Target, a lipase domain-containing protein: MKYILTYLGRSDCNVIVLDWRRLAISDYATAVRGVPAVGRGLGQFINFLIQTSGANINNFHLVGFSLGAHLVGNAGRELQGRAARVTGLDPAGPLWNYNSNRLRPSDGVYVEAIHTDGGMTGLGIGSAVADADFFPNGGNSQPGCLTSLCDHNRAWELFAATVTRNHLVGNLCNNNLQITLNNCRGSQLHMGNDDLRKFGSGMYRLNTARRYPF

Starting binder: MRVKERSLYDPATNFRITGYLSPRAADLAAARWVVLAYVADDAGREFADAVLRELDGDDAEIRGPATVVWEPGESPDAVYRRFYAALLSDDD

Folding the sequences together gives this model.
Amino acid sequence: MKYILTYLGRSDCNVIVLDWRRLAISDYATAVRGVPAVGRGLGQFINFLIQTSGANINNFHLVGFSLGAHLVGNAGRELQGRAARVTGLDPAGPLWNYNSNRLRPSDGVYVEAIHTDGGMTGLGIGSAVADADFFPNGGNSQPGCLTSLCDHNRAWELFAATVTRNHLVGNLCNNNLQITLNNCRGSQLHMGNDDLRKFGSGMYRLNTARRYPF
Amino acid sequence: MRVKERSLYDPATNFRITGYLSPRAADLAAARWVVLAYVADDAGREFADAVLRELDGDDAEIRGPATVVWEPGESPDAVYRRFYAALLSDDD
């Protein structure tokens, strides 16, 4: 089952994976402090790749999970916000609410976040940070999850399910109360999927099933 | 000496950068690039395992992976040069 890297089956897609293994010997706060520098380094790496291979910045999609969401945000701003799409999968919350190095709309042409564990004690940031912010099932708890870690991981599970299916559609919300009360009725925007050229802004809510493909 | 900004790295095993080129993406200017980034901490372990499982289980007609370890104190351009050399390395 090939959920995240189904891009490898595409005729037009190359994949780069940055795996940061710092935390075997460090704490979360130390990782938070390191994210901006690692992100800028990744951005510089991508610039060198573009310069030497002829790759087009307009064809880059940056995807990060948890701390990786803020990491790719920093890579995106090193790229002057020119990456076509930046996706944050339940961007990390603790120590990020007032952090100027968090993922933000200027980090790419279209920046999006999927919030799945954003409660006060959750692992994800609960507030909107991107151009388009999606709050499946309200953004704090997920159907079929009994733990915060399960809720947190649902973000990338949902994203992976949409890559080939494009089946999860959010409605634009006027405010956080509509998200909480499940009464967002505005214009629609698909959450996730494999489109390189996406547009939209605002907060979106949708509801999912508890089991794959959700 | 630019060590201060990068001193937050674990010098031994900071990062792996792995690239997978589709053999059908011959025109690099037209090709799409997906860049995945994560931290393999307790919160990110399941995601990291899922990514690695996909990499191990998919041996279709992709060009073999180019993998480099980002060395302590190494500049991004130095890491890139090693990565690019690995990407171009083929058995004819």

All structures here are computed, and every gain, loss or tie in binding is a prediction rather than a measurement.

The first variant applies D41N+E54I to the starting binder, which is the template until a variant outranks it. Loop residue D41 grazes target L67, while E54, in the first helix, lies against target K2 and L5 and hydrogen-bonds to the L5 backbone. If you make both mutations, predicted binding goes down. Neither new residue holds a steady contact. Losing the glutamate's interactions is a plausible cause, but D41N may contribute.

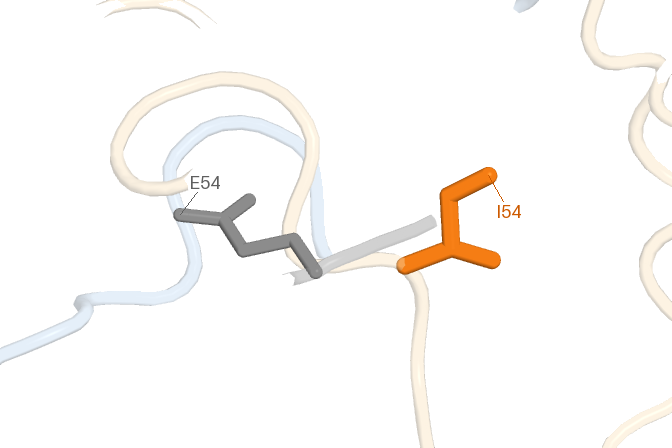
E54I with the old binder laid onto the new pose, old side chain gray and new orange; target residues, blue in other close-ups, are too distant to draw. Here and below, any dashes link polar atoms that lie close in one sampled model; the text follows the consensus of the predictions, so the two can differ.

V39A shortens a residue in the binder's third strand that rests against target W20 and L67. The predicted consequence is weakened binding. Alanine touches target F65, S66 and L67 but not W20, and binder Y38 loses its backbone hydrogen bond to W20. Valine probably fills this hydrophobic space better.

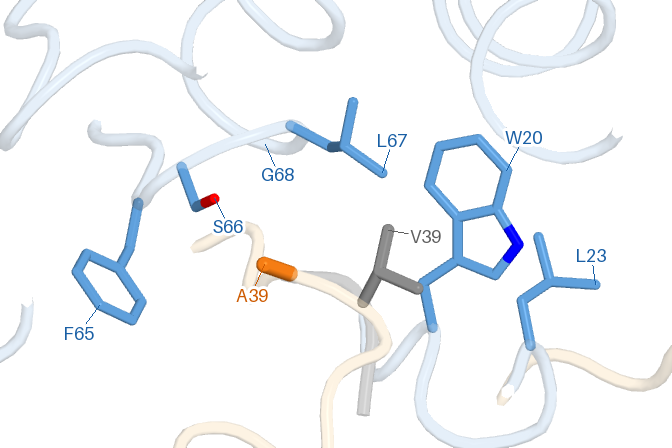
V39A among target W20, F65, S66 and L67.

N14G+F15I alters the second strand, where binder N14 pairs its backbone with target R21, and F15 contacts target L18, W20 and V38. When it comes to this pair, modelled binding gets better, and the variant becomes the template. Both positions keep their partners, but the pose shifts: binder T13 gains a backbone hydrogen bond to target W20, and binder Y20 trades target L8 for V17. Flexible glycine or strand-favoring isoleucine may help the strand settle; their effects are not separated.

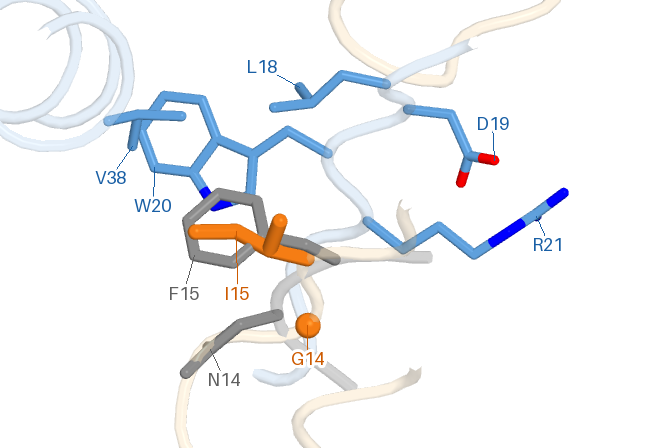
N14G+F15I beside target L18, W20, R21 and V38.

A40G removes the methyl from a loop residue that touches target R21 and shares a backbone hydrogen bond with target W20. If you make this mutation, computed binding stays about level, so it is not kept. Glycine only brushes target R21, A24 and I25. Several nearby contacts disappear, perhaps offset by a new hydrogen bond from the binder's Y38 backbone to W20.

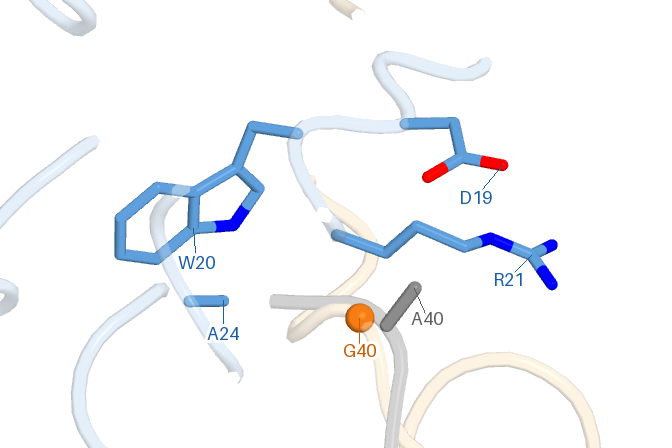
A40G near target W20, R21 and A24.

R24H+R32H replaces two loop arginines. Binder R24 skims the target loop around R10, while R32 pairs its backbone with target D12 and N14, touches C13, D194 and L196, and hydrogen-bonds to the D194 backbone. The expected consequence is roughly preserved binding, and the template stands. H24 meets target S11, and H32 swaps the D194 hydrogen bond for one to target R10. The retained backbone pairing may matter more than the charges.

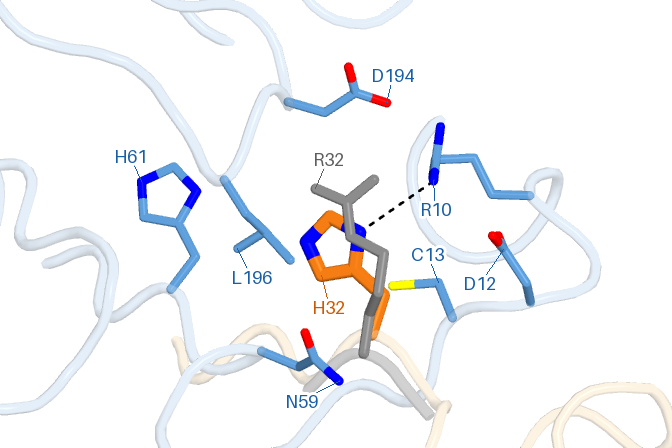
R32H with target R10, D12, C13, D194 and L196.

In M1G+S22P, the binder's terminal methionine initially lies just within reach of target G9, and the backbone of loop residue S22 hydrogen-bonds to target N14. For this pair, predicted binding stays about where it was, and neither is adopted. Glycine has no lasting contact, while proline leans on target S11 and N14, possibly making up for the lost hydrogen bond.

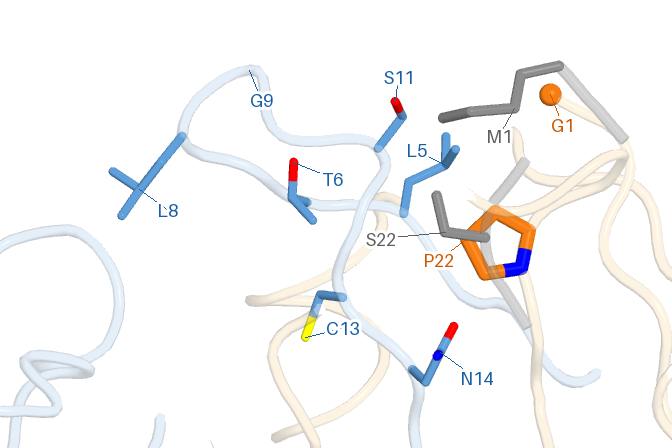
M1G+S22P near target G9, S11 and N14.

R24M changes only the binder loop arginine that skims target L8 through R10 and D12. If you make it, modelled binding hardly moves, and arginine stays. Methionine merely grazes target D12, suggesting that this side chain contributes little.

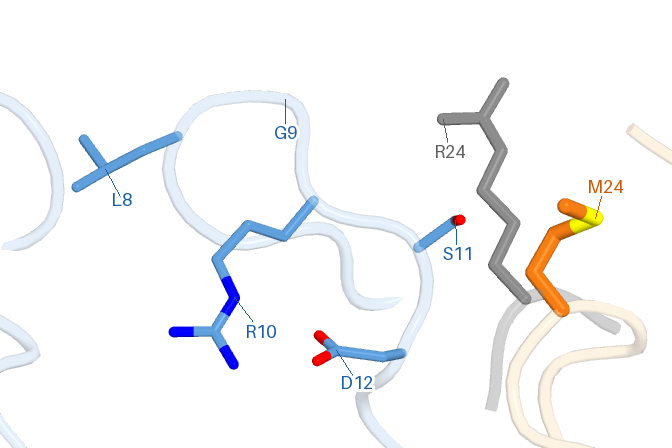
R24M beside target L8, R10, S11 and D12.

S22M+R32Q returns to two binder loop residues whose backbones bond to target N14, with R32 also reaching target D12, C13, D194 and L196. The computed consequence is largely preserved binding, leaving the template unchanged. Methionine adds packing against target L8, S11 and C13. Glutamine bonds to target R10 but gives up D12 and D194, so gains and losses may cancel.

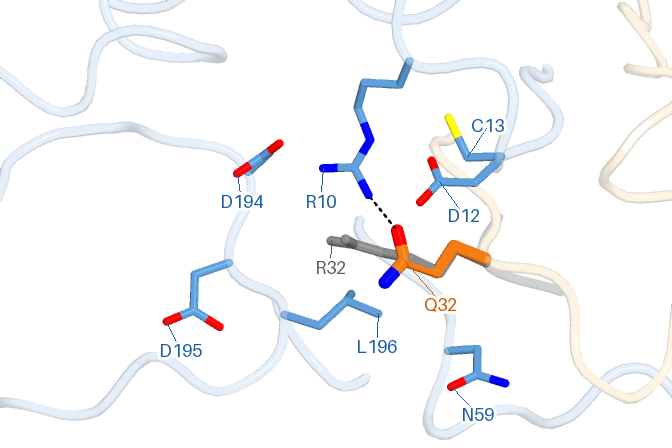
R32Q with target R10, C13, D194 and L196.

L28E+A31G affects the same loop, where L28 rests on target S53 and A31 lightly touches target D12, N14 and N59. When it comes to these mutations, predicted binding stays much as it was, and neither carries forward. Glutamate still reaches S53, and glycine still skims D12 and N59. Such peripheral positions probably accommodate charge or flexibility easily.

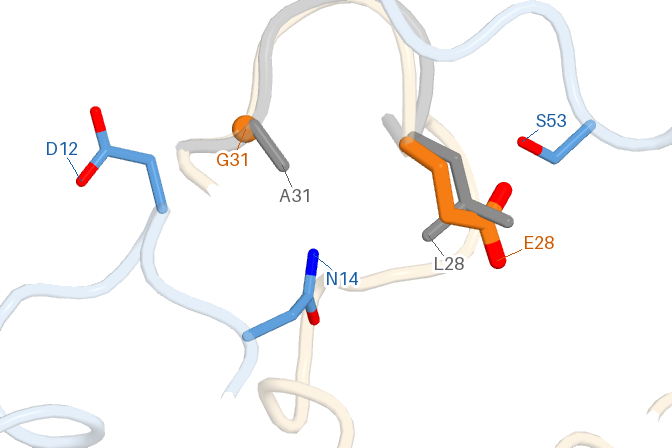
L28E+A31G near target D12, N14 and S53.

E54D shortens a first-helix glutamate that has no stable target partner in the current template. If you make this mutation, expected binding stays put, and the template keeps E54. Aspartate finds no partner either, which fits the tie, although binder A37 loses its backbone bond to target F65.

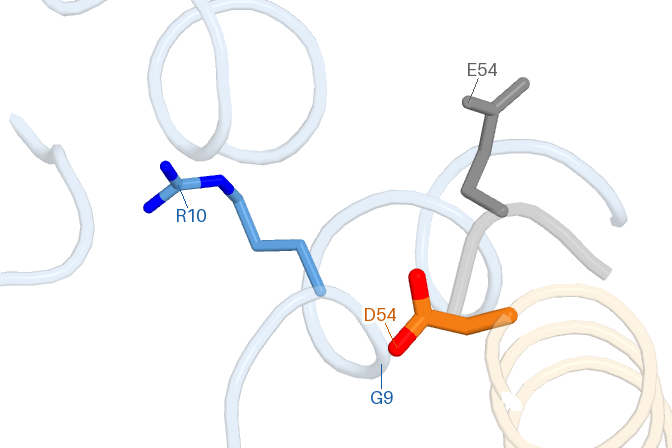
E54D near target G9 and R10, with the old binder laid onto the new pose.

A37S+E54D combines that helix mutation with one in the third strand, where binder A37 pairs its backbone with target V63 and F65. The modelled consequence is essentially preserved binding, so the template holds. Serine keeps the pairing and hydrogen-bonds to target W20, while aspartate brushes target M1. Contacts lost at binder positions 13 to 15 may offset the added bond.

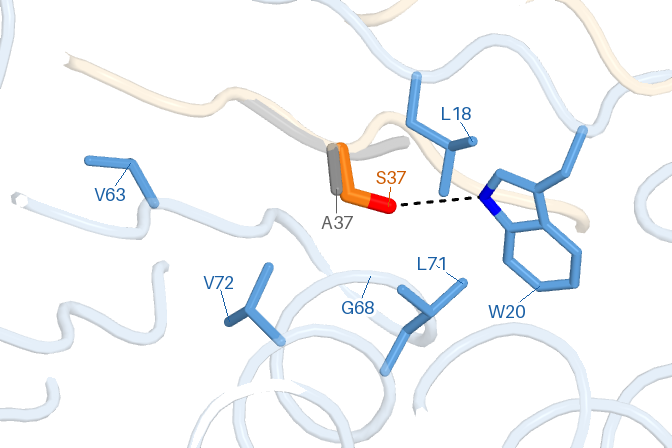
A37S among target L18, W20, V63 and L71.

In R16S+L55T, second-strand R16 contacts target D19 through both packing and backbone pairing, and sits near the like-charged target R21. First-helix L55 just reaches target L8. As for this pair, computed binding stays about the same, and it is set aside. Serine keeps the backbone bond, and threonine makes no steady contact. Relief of charge repulsion may be balanced by lost packing against D19.

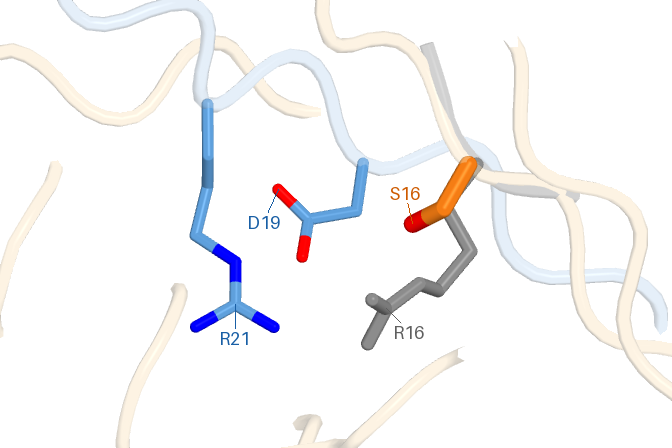
R16S beside target D19 and R21.

V39F+F83L enlarges the third-strand valine touching target W20 and L67, and shrinks a second-helix phenylalanine lying against target F45. If you make both, predicted binding goes down. The new residues keep the same partners, but binder Y84 loses target L49. A ring at 39 may crowd its site, or leucine may support the helix against F45 less well; the contacts do not settle which.

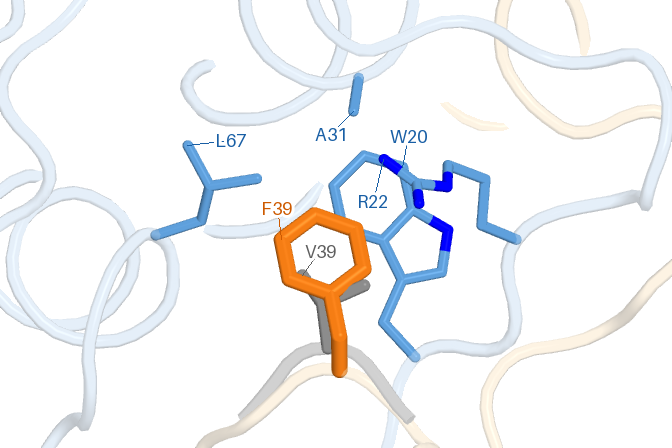
V39F with target W20, R22, A31 and L67.

D56Y replaces a first-helix aspartate that has no steady contact with the target. The predicted consequence is strengthened binding, making this variant the template. Tyrosine lies against target C13 and V15 and hydrogen-bonds to the C13 backbone. Binder L52 also reaches V15, and binder M1 and A25 gain contacts with target S11 and N14, respectively. The large ring likely bridges a gap that aspartate cannot, supplying both nonpolar surface and a hydrogen-bonding group.

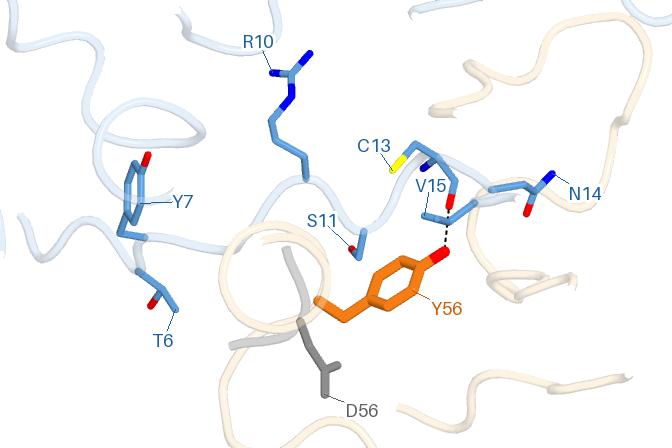
D56Y beside target C13, N14 and V15.

V34H+E54Y changes third-strand V34, whose backbone pairs with target N14 and I16, and helix residue E54. In this template E54 is well engaged: it touches target A160 and V163, hydrogen-bonds to T164 and Y212, and forms a salt bridge with R165. When it comes to these mutations, modelled binding gets worse. Histidine keeps the pairing and adds target C13. Tyrosine contacts target R10, V163, T164 and D194, bonding to the last, but loses the glutamate's polar network. That loss is a likely cost, though a polar histidine in the strand could also hurt.

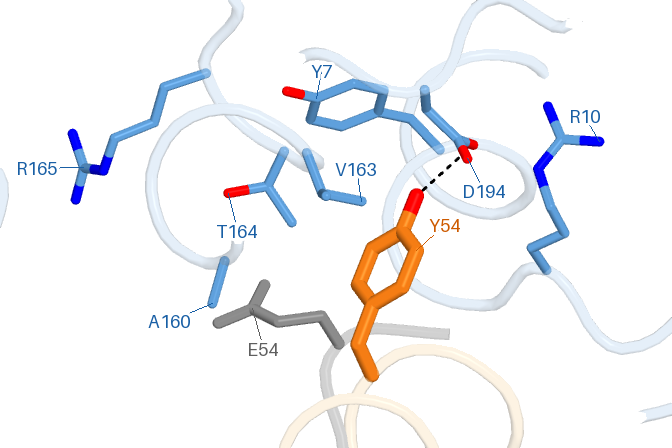
E54Y among target R10, V163, T164, R165 and D194.

A37S now appears alone, at the third-strand alanine paired with target V63 and F65. If you make it in this template, computed binding stays about level, and alanine is retained. Serine preserves both backbone bonds and adds a hydrogen bond to the target L18 backbone. That may only repay the cost of placing a hydroxyl in hydrophobic surroundings.

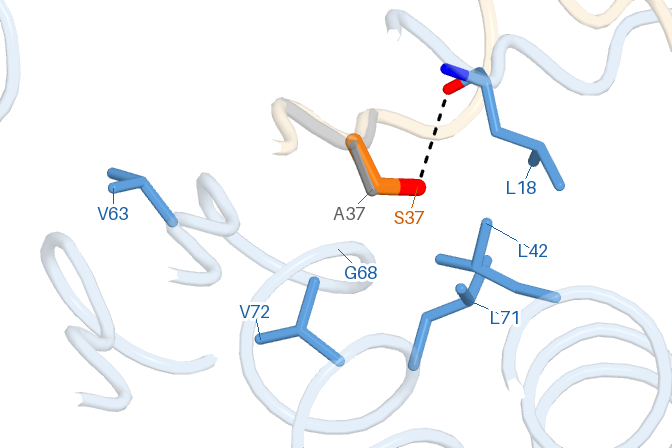
A37S among target L18, L42, V63 and L71.

A25E+R32Y alters two loop residues that both touch target C13 and bond through their backbones to target N14. A25 also meets target D12, and R32 reaches target D194 and L196. The expected consequence is nearly unchanged binding, so neither is kept. Tyrosine reproduces arginine's contacts and adds packing on D194. Glutamate retains only the like-charged D12, a drawback the loop apparently absorbs or the tyrosine offsets.

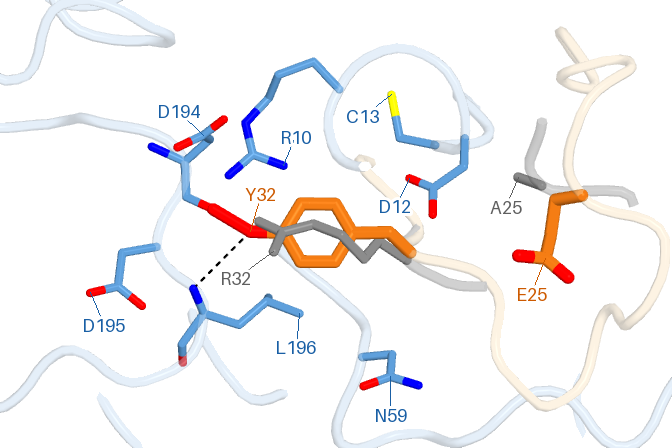
A25E+R32Y near target D12, C13, D194 and L196.

V35L lengthens a third-strand side chain nestled among target I16, L42, I46, F60 and L62. With this mutation, predicted binding stays about where it was, and valine remains. Leucine keeps those neighbors and the backbone bonds to target H61 and V63, suggesting that the pocket accepts either aliphatic shape.

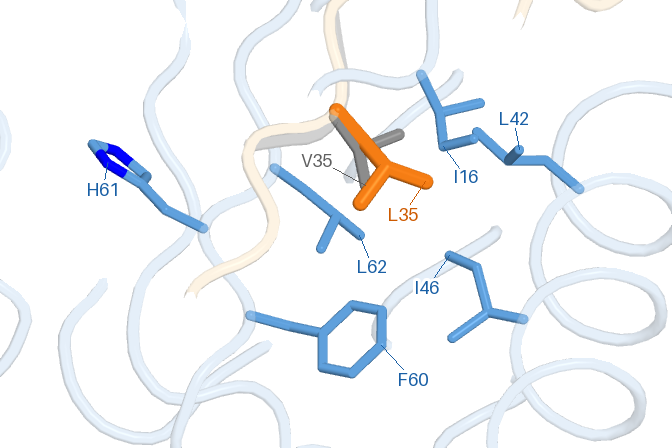
V35L among target I16, L42, I46, F60 and L62.

The best design carries N14G+F15I+D56Y. Its predicted binding is far better than that of the starting binder, and its interface is modelled with confidence.

Final binder: MRVKERSLYDPATGIRITGYLSPRAADLAAARWVVLAYVADDAGREFADAVLRELYGDDAEIRGPATVVWEPGESPDAVYRRFYAALLSDDD

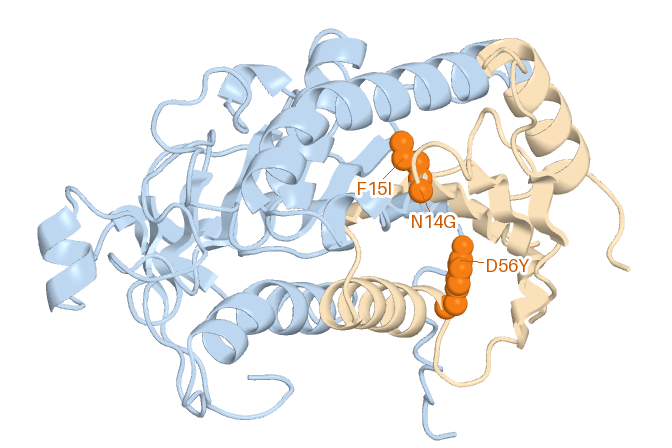
The final complex, with the target pale blue, the binder pale orange and side chains that differ from the start as orange spheres.

The predictions favor a binder whose second and third strands pair backbone to backbone with the target, along N14 to R21 and N59 to F65. Hydrophobic side chains accompany that pairing: binder I15 and I17 against target L18, W33 against target I16 and F60, and valine or leucine at 35 in the pocket by target L42. Glycine at 14 and isoleucine at 15 are favored as a pair. On the helices, the models favor tyrosine at 56 against target C13 and V15, and retain glutamate at 54 facing target R165, along with aromatic Y80, F83 and Y84 over the target helix bearing F45 and F48.

Binder loop positions 22, 24, 25, 28, 31 and 32 tolerate the substitutions tried, with no clear predicted gain. The predictions argue against shrinking V39 to alanine, and against D41N+E54I, V39F+F83L and V34H+E54Y, although no single mutation in those pairs can be assigned the loss.